Researcher: The binder covers a surface of helices, strands and loops on a SUKH-3 domain-containing protein. It is a minibinder of 94 residues.

The target sequence is: MQNVRLYLEQAGWYENRNIDISCMISEYEQLGFRIPNNFIQSFLMEYGNLRIEFRNDNESYSDIRINPDAGFQFIDSEYLAVLEKIVADNLLPIGSIHSDHLGLLVSFKGKFYLLGDDGIYHLGDDFLNVCETVFLQKPLIKIGGPN

The starting binder is: SSLDDLKLWILFYSNIALAKIYKIYDELKEKGASEDELDEVLDKLLDLMVERFIKFFGIDLDDLDIDKDELKEIFYKQFEKYKERMEKRKERKQ

In silico complex, binder last:
């Protein structure tokens, strides 16, 4: 967990960060996505527009991008409806992982998911733990998708 | 069923694979490739996408009553929708 705070600060995060998310809200609405609830709005105000760069244990570089537009490259509202049925929760795309290779989603119940070409995986329920999971390449639980 | 599995495989695979194909296509377009050159490159990339899709999921096309040409046509149509969406995304950013 100590390394997570350092990577966040290097990406531009600071205590009590609270950015303007009005453009993000407009994009969700214009593209037919759900309007973020209070949890997702607070999350985006604190972490939005960050590109969290890190070096994993095998010395390769990677990132987590908290930017709804980065998520839109993988998911339209029609695909999202299928994913919502799989996880039994309302979802929004909020970014990308590993240099735009994977999608990052959050649920209205505060759960984070990773979207790959082979399925959708649960990342965790606490964003700092999600970051640690991604940084350390911890095993993930596949929720659904092709076998 | 196997048909339901195929639809799910296409859904997950195509949304990630088309992003990669579009990146190559768009870079060539920005470098001034002609429409004929872009069509030729896209045709080859979709052939590769079909082969990788079949291998990645271990698909027996005979069991699913679909051939490679039909699958390629599905991916081509999905690429056209993807391209339109990404061009609209670029316009929003300008």
């Amino acid at each position: 967990m100590q390394n997570v705070r350092l990577y966040l600060e290097q990406a531009g995060w600071y205590e009590n960060r609270n950015i303007d998310i009005s453009c993000m809200i407009s994009e969700y609405e214009q593209l037919g996505f759900r309007i973020p609830n209070n949890f997702i709005q607070s999350f985006l105000m604190e972490y939005g527009n960050l590109r969290i760069e890190f070096r994993n244990d095998n010395e390769s570089y990677s990132d987590i991008r908290i930017n709804p537009d980065a998520g839109f490259q993988f998911i339209d509202s029609e695909y999202l409806a299928v994913l919502e049925k799989i996880v039994a929760d309302n979802l929004l795309p909020i970014g990308s992982i590993h240099s735009d290779h994977l999608g990052l989603l959050v649920s209205f119940k505060g759960k984070f998911y990773l979207l790959g070409d082979d399925g959708i995986y649960h990342l965790g329920d606490d964003f700092l733990n999600v970051c640690e999971t991604v940084f350390l390449q911890k095993p993930l639980i596949k929720i659904g998708g092709p076998n | 069923s196997s048909l339901d599995d195929l639809k799910l495989w296409i859904l997950f695979y195509s949304n990630i694979a088309l992003a990669k194909i579009y990146k190559i296509y768009d870079e060539l377009k920005e470098k001034g490739a002609s429409e004929d050159e872009l069509d030729e490159v896209l045709d080859k990339l979709l052939d590769l996408m079909v082969e990788r899709f079949i291998k990645f999921f271990g698909i027996d096309l005979d069991d699913l009553d679909i051939d490679k040409d039909e699958l390629k046509e599905i991916f081509y149509k999905q690429f056209e929708k993807y391209k339109e969406r990404m061009e609209k995304r670029k316009e929003r950013k300008q």

How do they meet?

Modeller: Binder helix 1 lies across a largely hydrophobic target patch that includes Tyr79, Leu83 and Pro146. Helix 2 meets the target loop carrying Asp117 and Asp118, and helix 3 runs past target Leu31, Asp69 and Asp76. All structures and outcomes here are computed, with no affinity measurements behind them.

Researcher: In helix 3, binder Arg85 hydrogen-bonds to the target's Phe72 backbone and rests against Asp76. Is the R85V mutant going to bind worse?

Modeller: Yes, it is predicted to bind worse, and no reliable bound arrangement emerges. Valine probably lacks the reach and hydrogen-bond donor this site uses. The starting design remains our baseline, the best so far, on which each mutant is built.

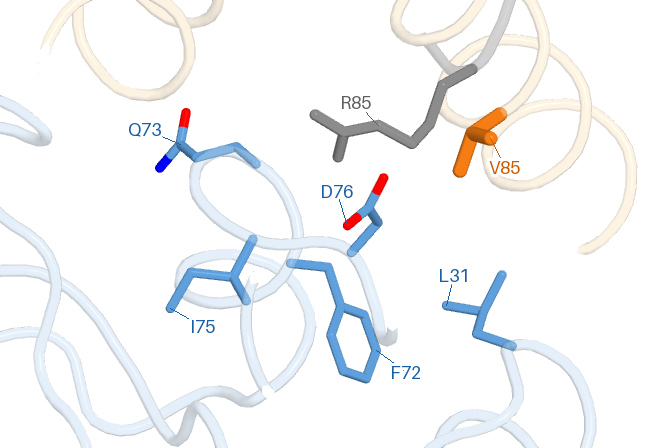
R85V beside target Phe72, Gln73 and Asp76, with the old side chain gray, the new one orange and target residues blue. Here and below, any dashes link polar atoms that lie close in one sampled model; the text follows the consensus of the predictions, so the two can differ.

Researcher: Binder Trp9, in helix 1, touches target Pro146. Does W9A represent an improvement?

Modeller: Yes, a large predicted improvement, and W9A enters the baseline. Alanine still touches Pro146, so the contacts alone don't explain the gain. Perhaps the bulky indole keeps the helix from settling against this loop.

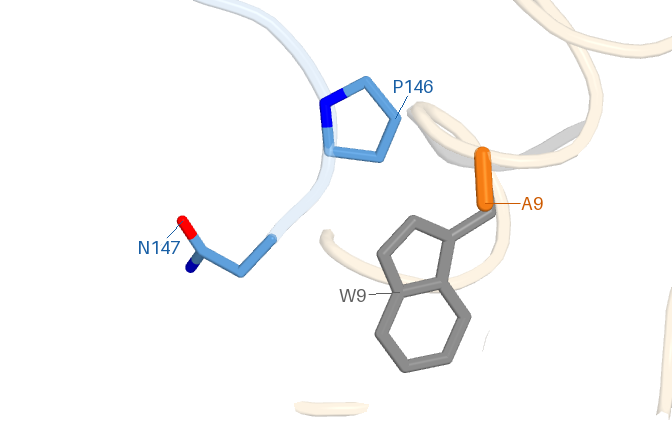
W9A beside target Pro146 and Asn147.

Researcher: Binder Asn15 contacts target Tyr79, and binder Arg92 contacts target Leu31. What consequence does N15H+R92M have?

Modeller: Predicted binding becomes stronger, and both mutations carry forward. Each keeps its partner, with histidine adding target Phe74 and methionine adding target Gln30, while binder Arg89 loses its packing against target Asp69. A ring may suit the aromatic neighbours, and a nonpolar chain the leucine, but neither mutation can be credited alone.

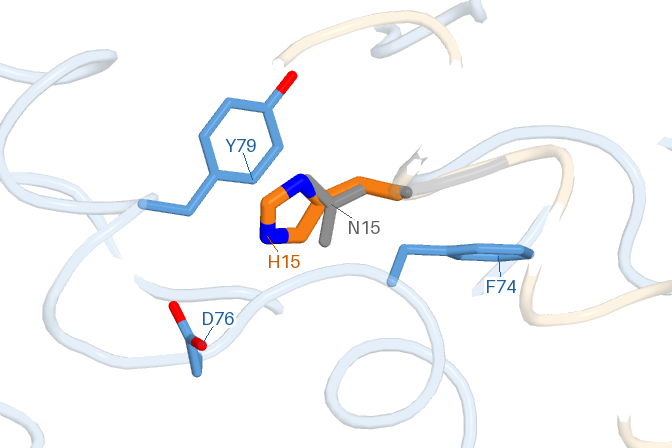
N15H beside target Phe74, Asp76 and Tyr79.

Researcher: Binder Arg85 now forms a salt bridge with target Asp76. Binder Arg89 forms one with target Asp69, bonds to its backbone and touches Phe72. Following R85E+R89F, how does the binder compare with the baseline?

Modeller: It is predicted to bind far worse. Glutamate holds no lasting contact, although phenylalanine meets target Leu31, Asp69 and Phe72, and binder Lys93 pairs with target Glu27. Losing both arginine bridges and placing an acid near target Asp76 are likely costs.

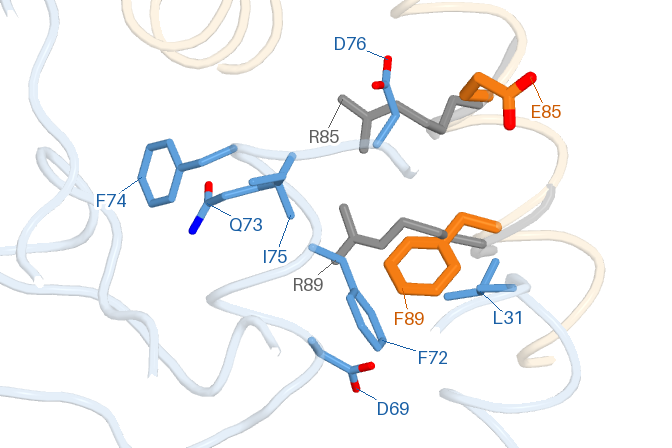
R85E+R89F beside target Leu31, Asp69, Phe72 and Asp76.

Researcher: Binder Phe12, in helix 1, nestles among target Tyr79, Leu83, Ile86, Leu115, Gly119, Gly145 and Pro146. Is F12V+R85K, which also replaces the arginine paired with target Asp76, a better binder?

Modeller: No, it is a far poorer one in the prediction, with no dependable placement on the target. Valine may underfill the pocket, and lysine may miss arginine's hydrogen-bond geometry despite keeping its charge. Their effects can't be separated.

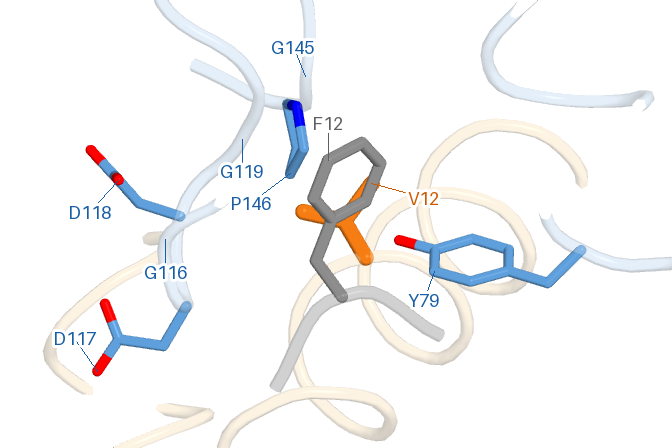
F12V beside target Tyr79, Gly119 and Pro146.

Researcher: R89Y replaces the binder arginine that engages target Asp69 and Phe72. Is this mutant going to bind worse?

Modeller: No, it is expected to bind about equally, so the baseline keeps arginine. Tyrosine hydrogen-bonds to target Asp69 and touches Leu31 and Phe72. Binder Lys93 gains a salt bridge to target Glu27, while binder Arg85 loses its bridge to target Asp76. These exchanges may cancel.

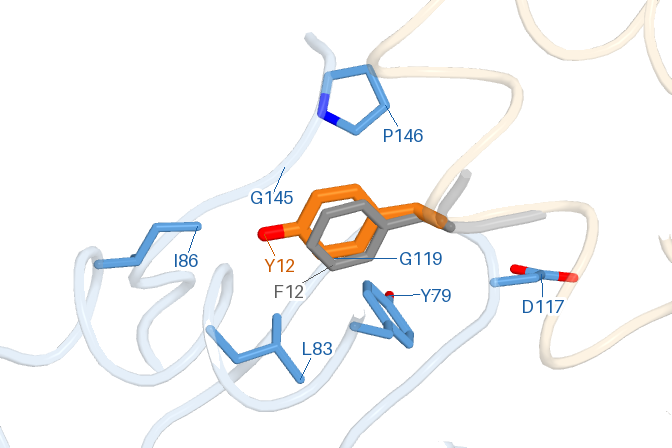
F12Y beside target Leu83, Ile86, Gly119 and Pro146.

Researcher: Take F12Y+Y82L, which precedes R89Y and starts from the same baseline. It changes the binder's pocket phenylalanine and its Tyr82, which touches target Gln73 and bonds to its backbone. Is that an improvement?

Modeller: No, a large predicted regression. The new tyrosine gains target Ile120 and Gly144 but loses Tyr79 and Ile86, and leucine only grazes Gln73. Binder Lys88 bonds to the target's Gln30 backbone, and binder Arg89 regains packing against target Asp69. A hydroxyl in a nonpolar pocket, the lost Gln73 bond, or both may outweigh those additions.

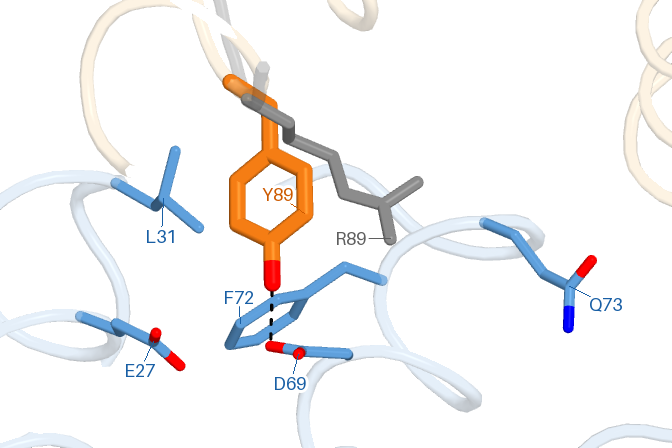
R89Y beside target Glu27, Leu31, Asp69 and Phe72.

Researcher: Binder Leu8 lies against target Gly145 and Pro146, and binder Ala9 against that same proline. What consequence does L8M+A9E have?

Modeller: Essentially none; predicted binding is unchanged, and neither mutation is kept. Both side chains retain the same partners, suggesting that this loop can accommodate long, flexible neighbours.

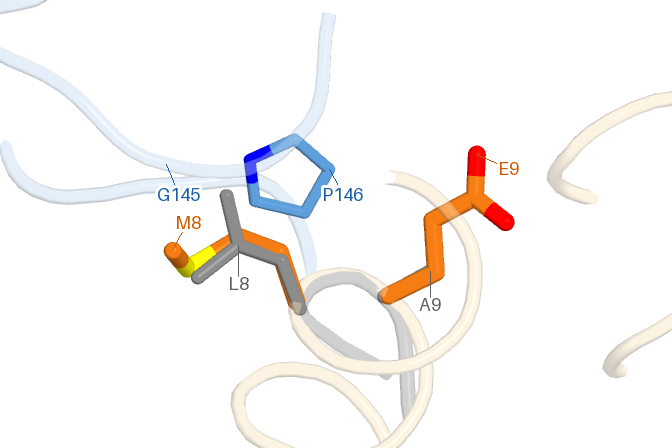
L8M+A9E beside target Gly145 and Pro146.

Researcher: Binder Ala19, further along helix 1, touches target Phe74. How does A19R compare with the baseline?

Modeller: It is predicted to bind far worse. Arginine reaches target Gln73, Phe74 and Asp100, bonding to the Asp100 backbone. Binder Arg85 gains a bond to the target's Ile75 backbone, while binder Arg89 leaves target Phe72. The added contacts don't explain the drop, but a large residue may disturb how the helices sit.

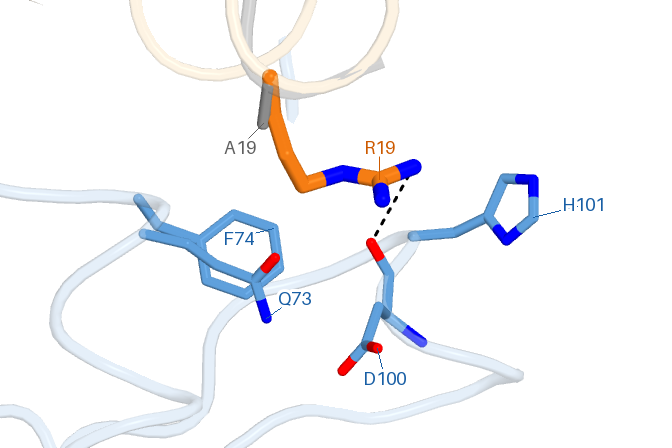
A19R beside target Gln73, Phe74 and Asp100.

Researcher: Binder Phe57, in helix 2, rests on target Pro146, while binder Met86 only brushes target Phe72 and Gln73. Is F57M+M86I a better binder?

Modeller: No, it is modelled as a poorer one. The new methionine just skims target Asp117, and isoleucine skims Gln73. Binder Tyr13 loses its backbone bond to target Asp117, binder Phe56 loses its packing there, and binder Arg85 loses its salt bridge, although binder Lys93 pairs with target Glu27. Removing the ring from the proline may loosen this region, but neither mutation is isolated.

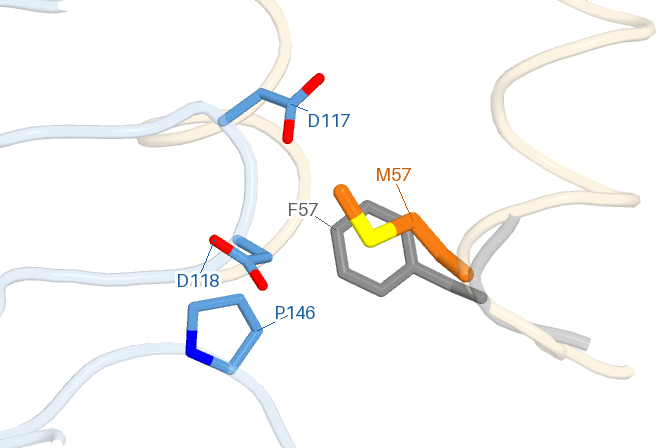
F57M beside target Asp117, Asp118 and Pro146.

Researcher: A9I+F12Q changes the binder's alanine against target Pro146 and its phenylalanine in the hydrophobic pocket. Is it going to bind worse?

Modeller: Yes, far worse by prediction, and its position on the target becomes uncertain. A polar amide probably suits the pocket poorly, and the branched isoleucine may add to the cost.

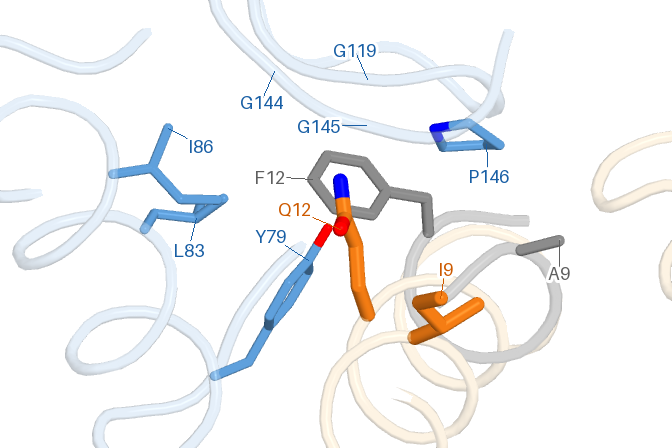
A9I+F12Q beside target Leu83, Ile86 and Pro146.

Researcher: Binder His15 lies against target Phe74 and Tyr79. Does H15Y improve binding?

Modeller: No, it is a predicted regression. Tyrosine keeps both partners, adds target Ile75 and Asp76, and hydrogen-bonds to the latter. However, binder Tyr13 loses its backbone bond to target Asp117, so fitting the larger ring may shift helix 1.

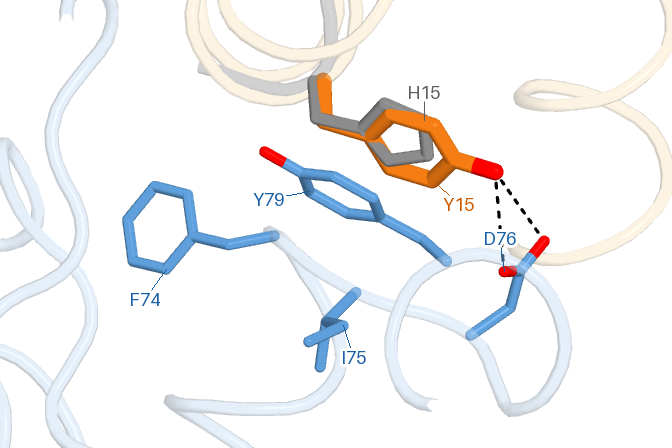
H15Y beside target Phe74, Ile75, Asp76 and Tyr79.

Researcher: H15Y+R85W combines that mutation with replacing binder Arg85, the partner of target Phe72 and Asp76. What does it do to binding?

Modeller: Computed binding becomes weaker than the baseline's. Tyrosine makes the same contacts as before. Tryptophan keeps the bond to the target's Phe72 backbone and touches Leu31, Phe33, Ile75 and Asp76, while binder Arg89 gains target Gln73. The salt bridge to Asp76 is gone, but H15Y already loses alone, so tryptophan's own effect is unclear.

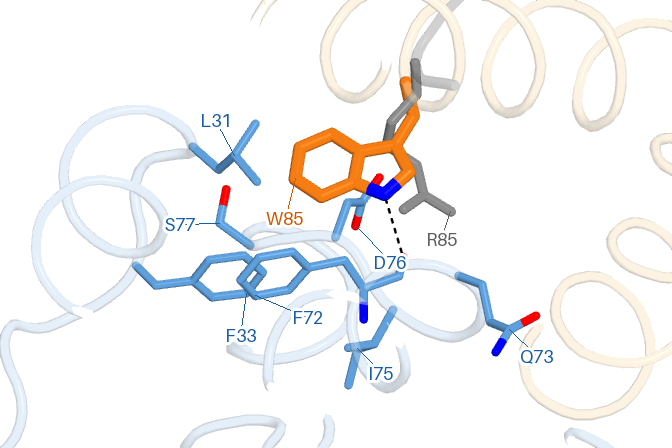
R85W beside target Leu31, Phe33, Phe72 and Asp76.

Researcher: Binder Phe56, in helix 2, sits against target Asp117 and Asp118. Following F56K, how does the binder compare?

Modeller: It is predicted to bind better, and F56K joins the baseline. Lysine contacts target Asp117 and forms a salt bridge with it. A positive charge probably suits this acidic loop better than a nonpolar ring does.

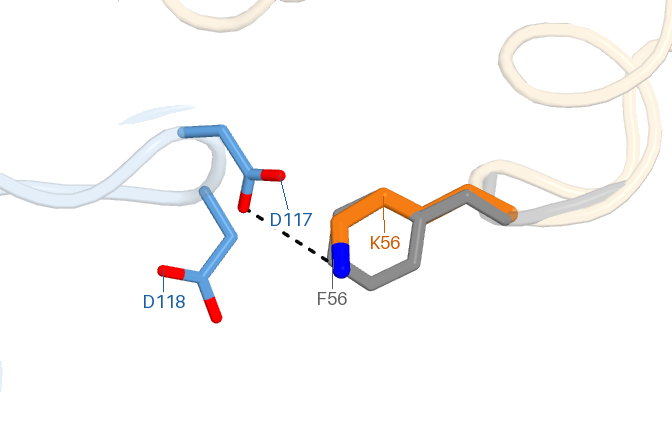
F56K beside target Asp117 and Asp118.

Researcher: A19Y replaces the binder's small alanine against target Phe74. Is this a better binder?

Modeller: No, it is expected to be poorer. Tyrosine touches target Gln73, Phe74 and Asp100 and hydrogen-bonds to Asp100, but binder Lys23 loses its salt bridge to that residue, and binder Tyr82 loses its packing against target Gln73. As with arginine, bulk here seems to displace existing interactions.

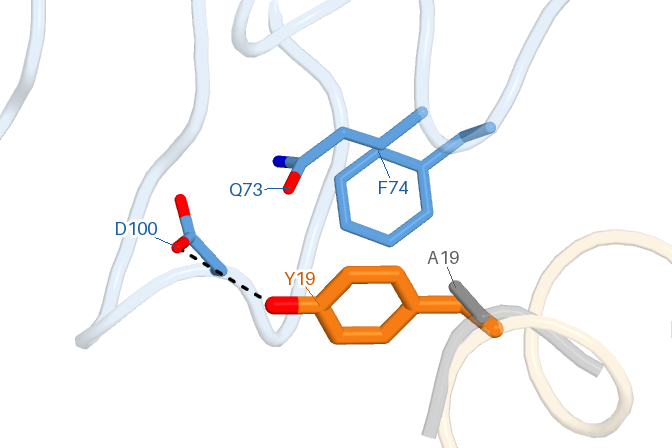
A19Y beside target Gln73, Phe74 and Asp100.

Researcher: Binder Phe12 occupies the pocket lined by target Leu83, Ile86 and Leu115, and binder His15 touches target Tyr79. Is F12K+H15S going to bind worse?

Modeller: Yes, the prediction is far worse, with no trustworthy bound structure. Burying a charge among nonpolar residues is probably costly, and serine may be too short to reach target Tyr79, though the share of each is unknown.

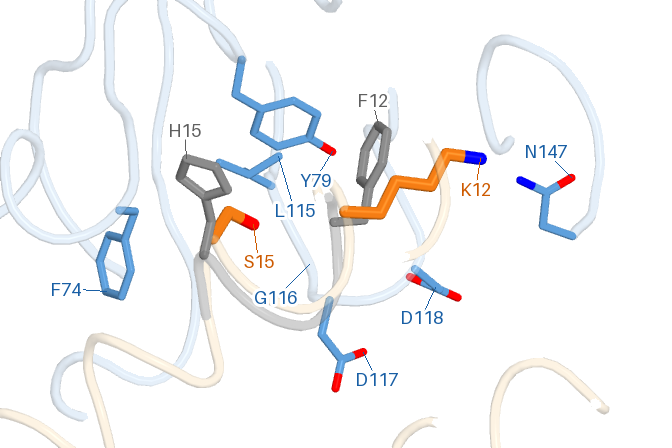
F12K+H15S beside target Phe74, Tyr79, Leu115 and Asp117.

Researcher: Binder Ala9 still touches target Pro146. Does A9V represent an improvement?

Modeller: No, predicted binding regresses. Valine keeps that contact, but binder Phe57 loses its own with the proline. Since glutamate is tolerated here alongside L8M, size alone seems insufficient as an explanation. Branching near the backbone may crowd the site or suit the helix poorly.

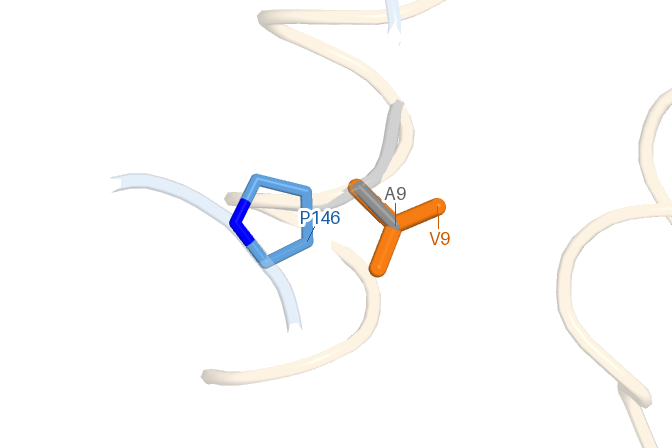
A9V beside target Pro146.

Researcher: Which design is best overall?

Modeller: The one carrying W9A+N15H+F56K+R92M, which is predicted to bind far better than the start and has a confidently modelled interface.

Its sequence is: SSLDDLKLAILFYSHIALAKIYKIYDELKEKGASEDELDEVLDKLLDLMVERFIKKFGIDLDDLDIDKDELKEIFYKQFEKYKERMEKRKEMKQ

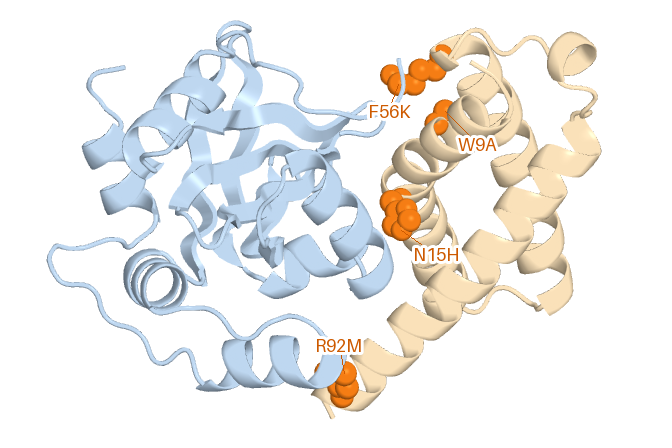
The whole final complex, with the target pale blue, the binder pale orange and side chains that differ from the start as orange spheres.

Researcher: What does this target want from a binder?

Modeller: On binder helix 1, the predictions favor Phe12 in the hydrophobic pocket. Every mutant replacing it fares far worse, although each carries a second mutation. They also favor alanine at positions 9 and 19, and histidine over tyrosine at 15.

On helix 2, they favor positive Lys56 against target Asp117, with aromatic Phe57 retained against target Pro146. On helix 3, they favor keeping the hydrogen-bond donors Tyr82 and Arg85 facing the target backbone. Binder position 89 accepts arginine or tyrosine beside target Asp69, and nonpolar binder Met92 by target Leu31 is favored together with His15.

They argue against small or polar residues at binder position 12, tryptophan or beta-branching at 9, bulk at 19 and valine at 85. Extra contacts deserve caution too, because several mutants gain them while disturbing others and end up with weaker predicted binding.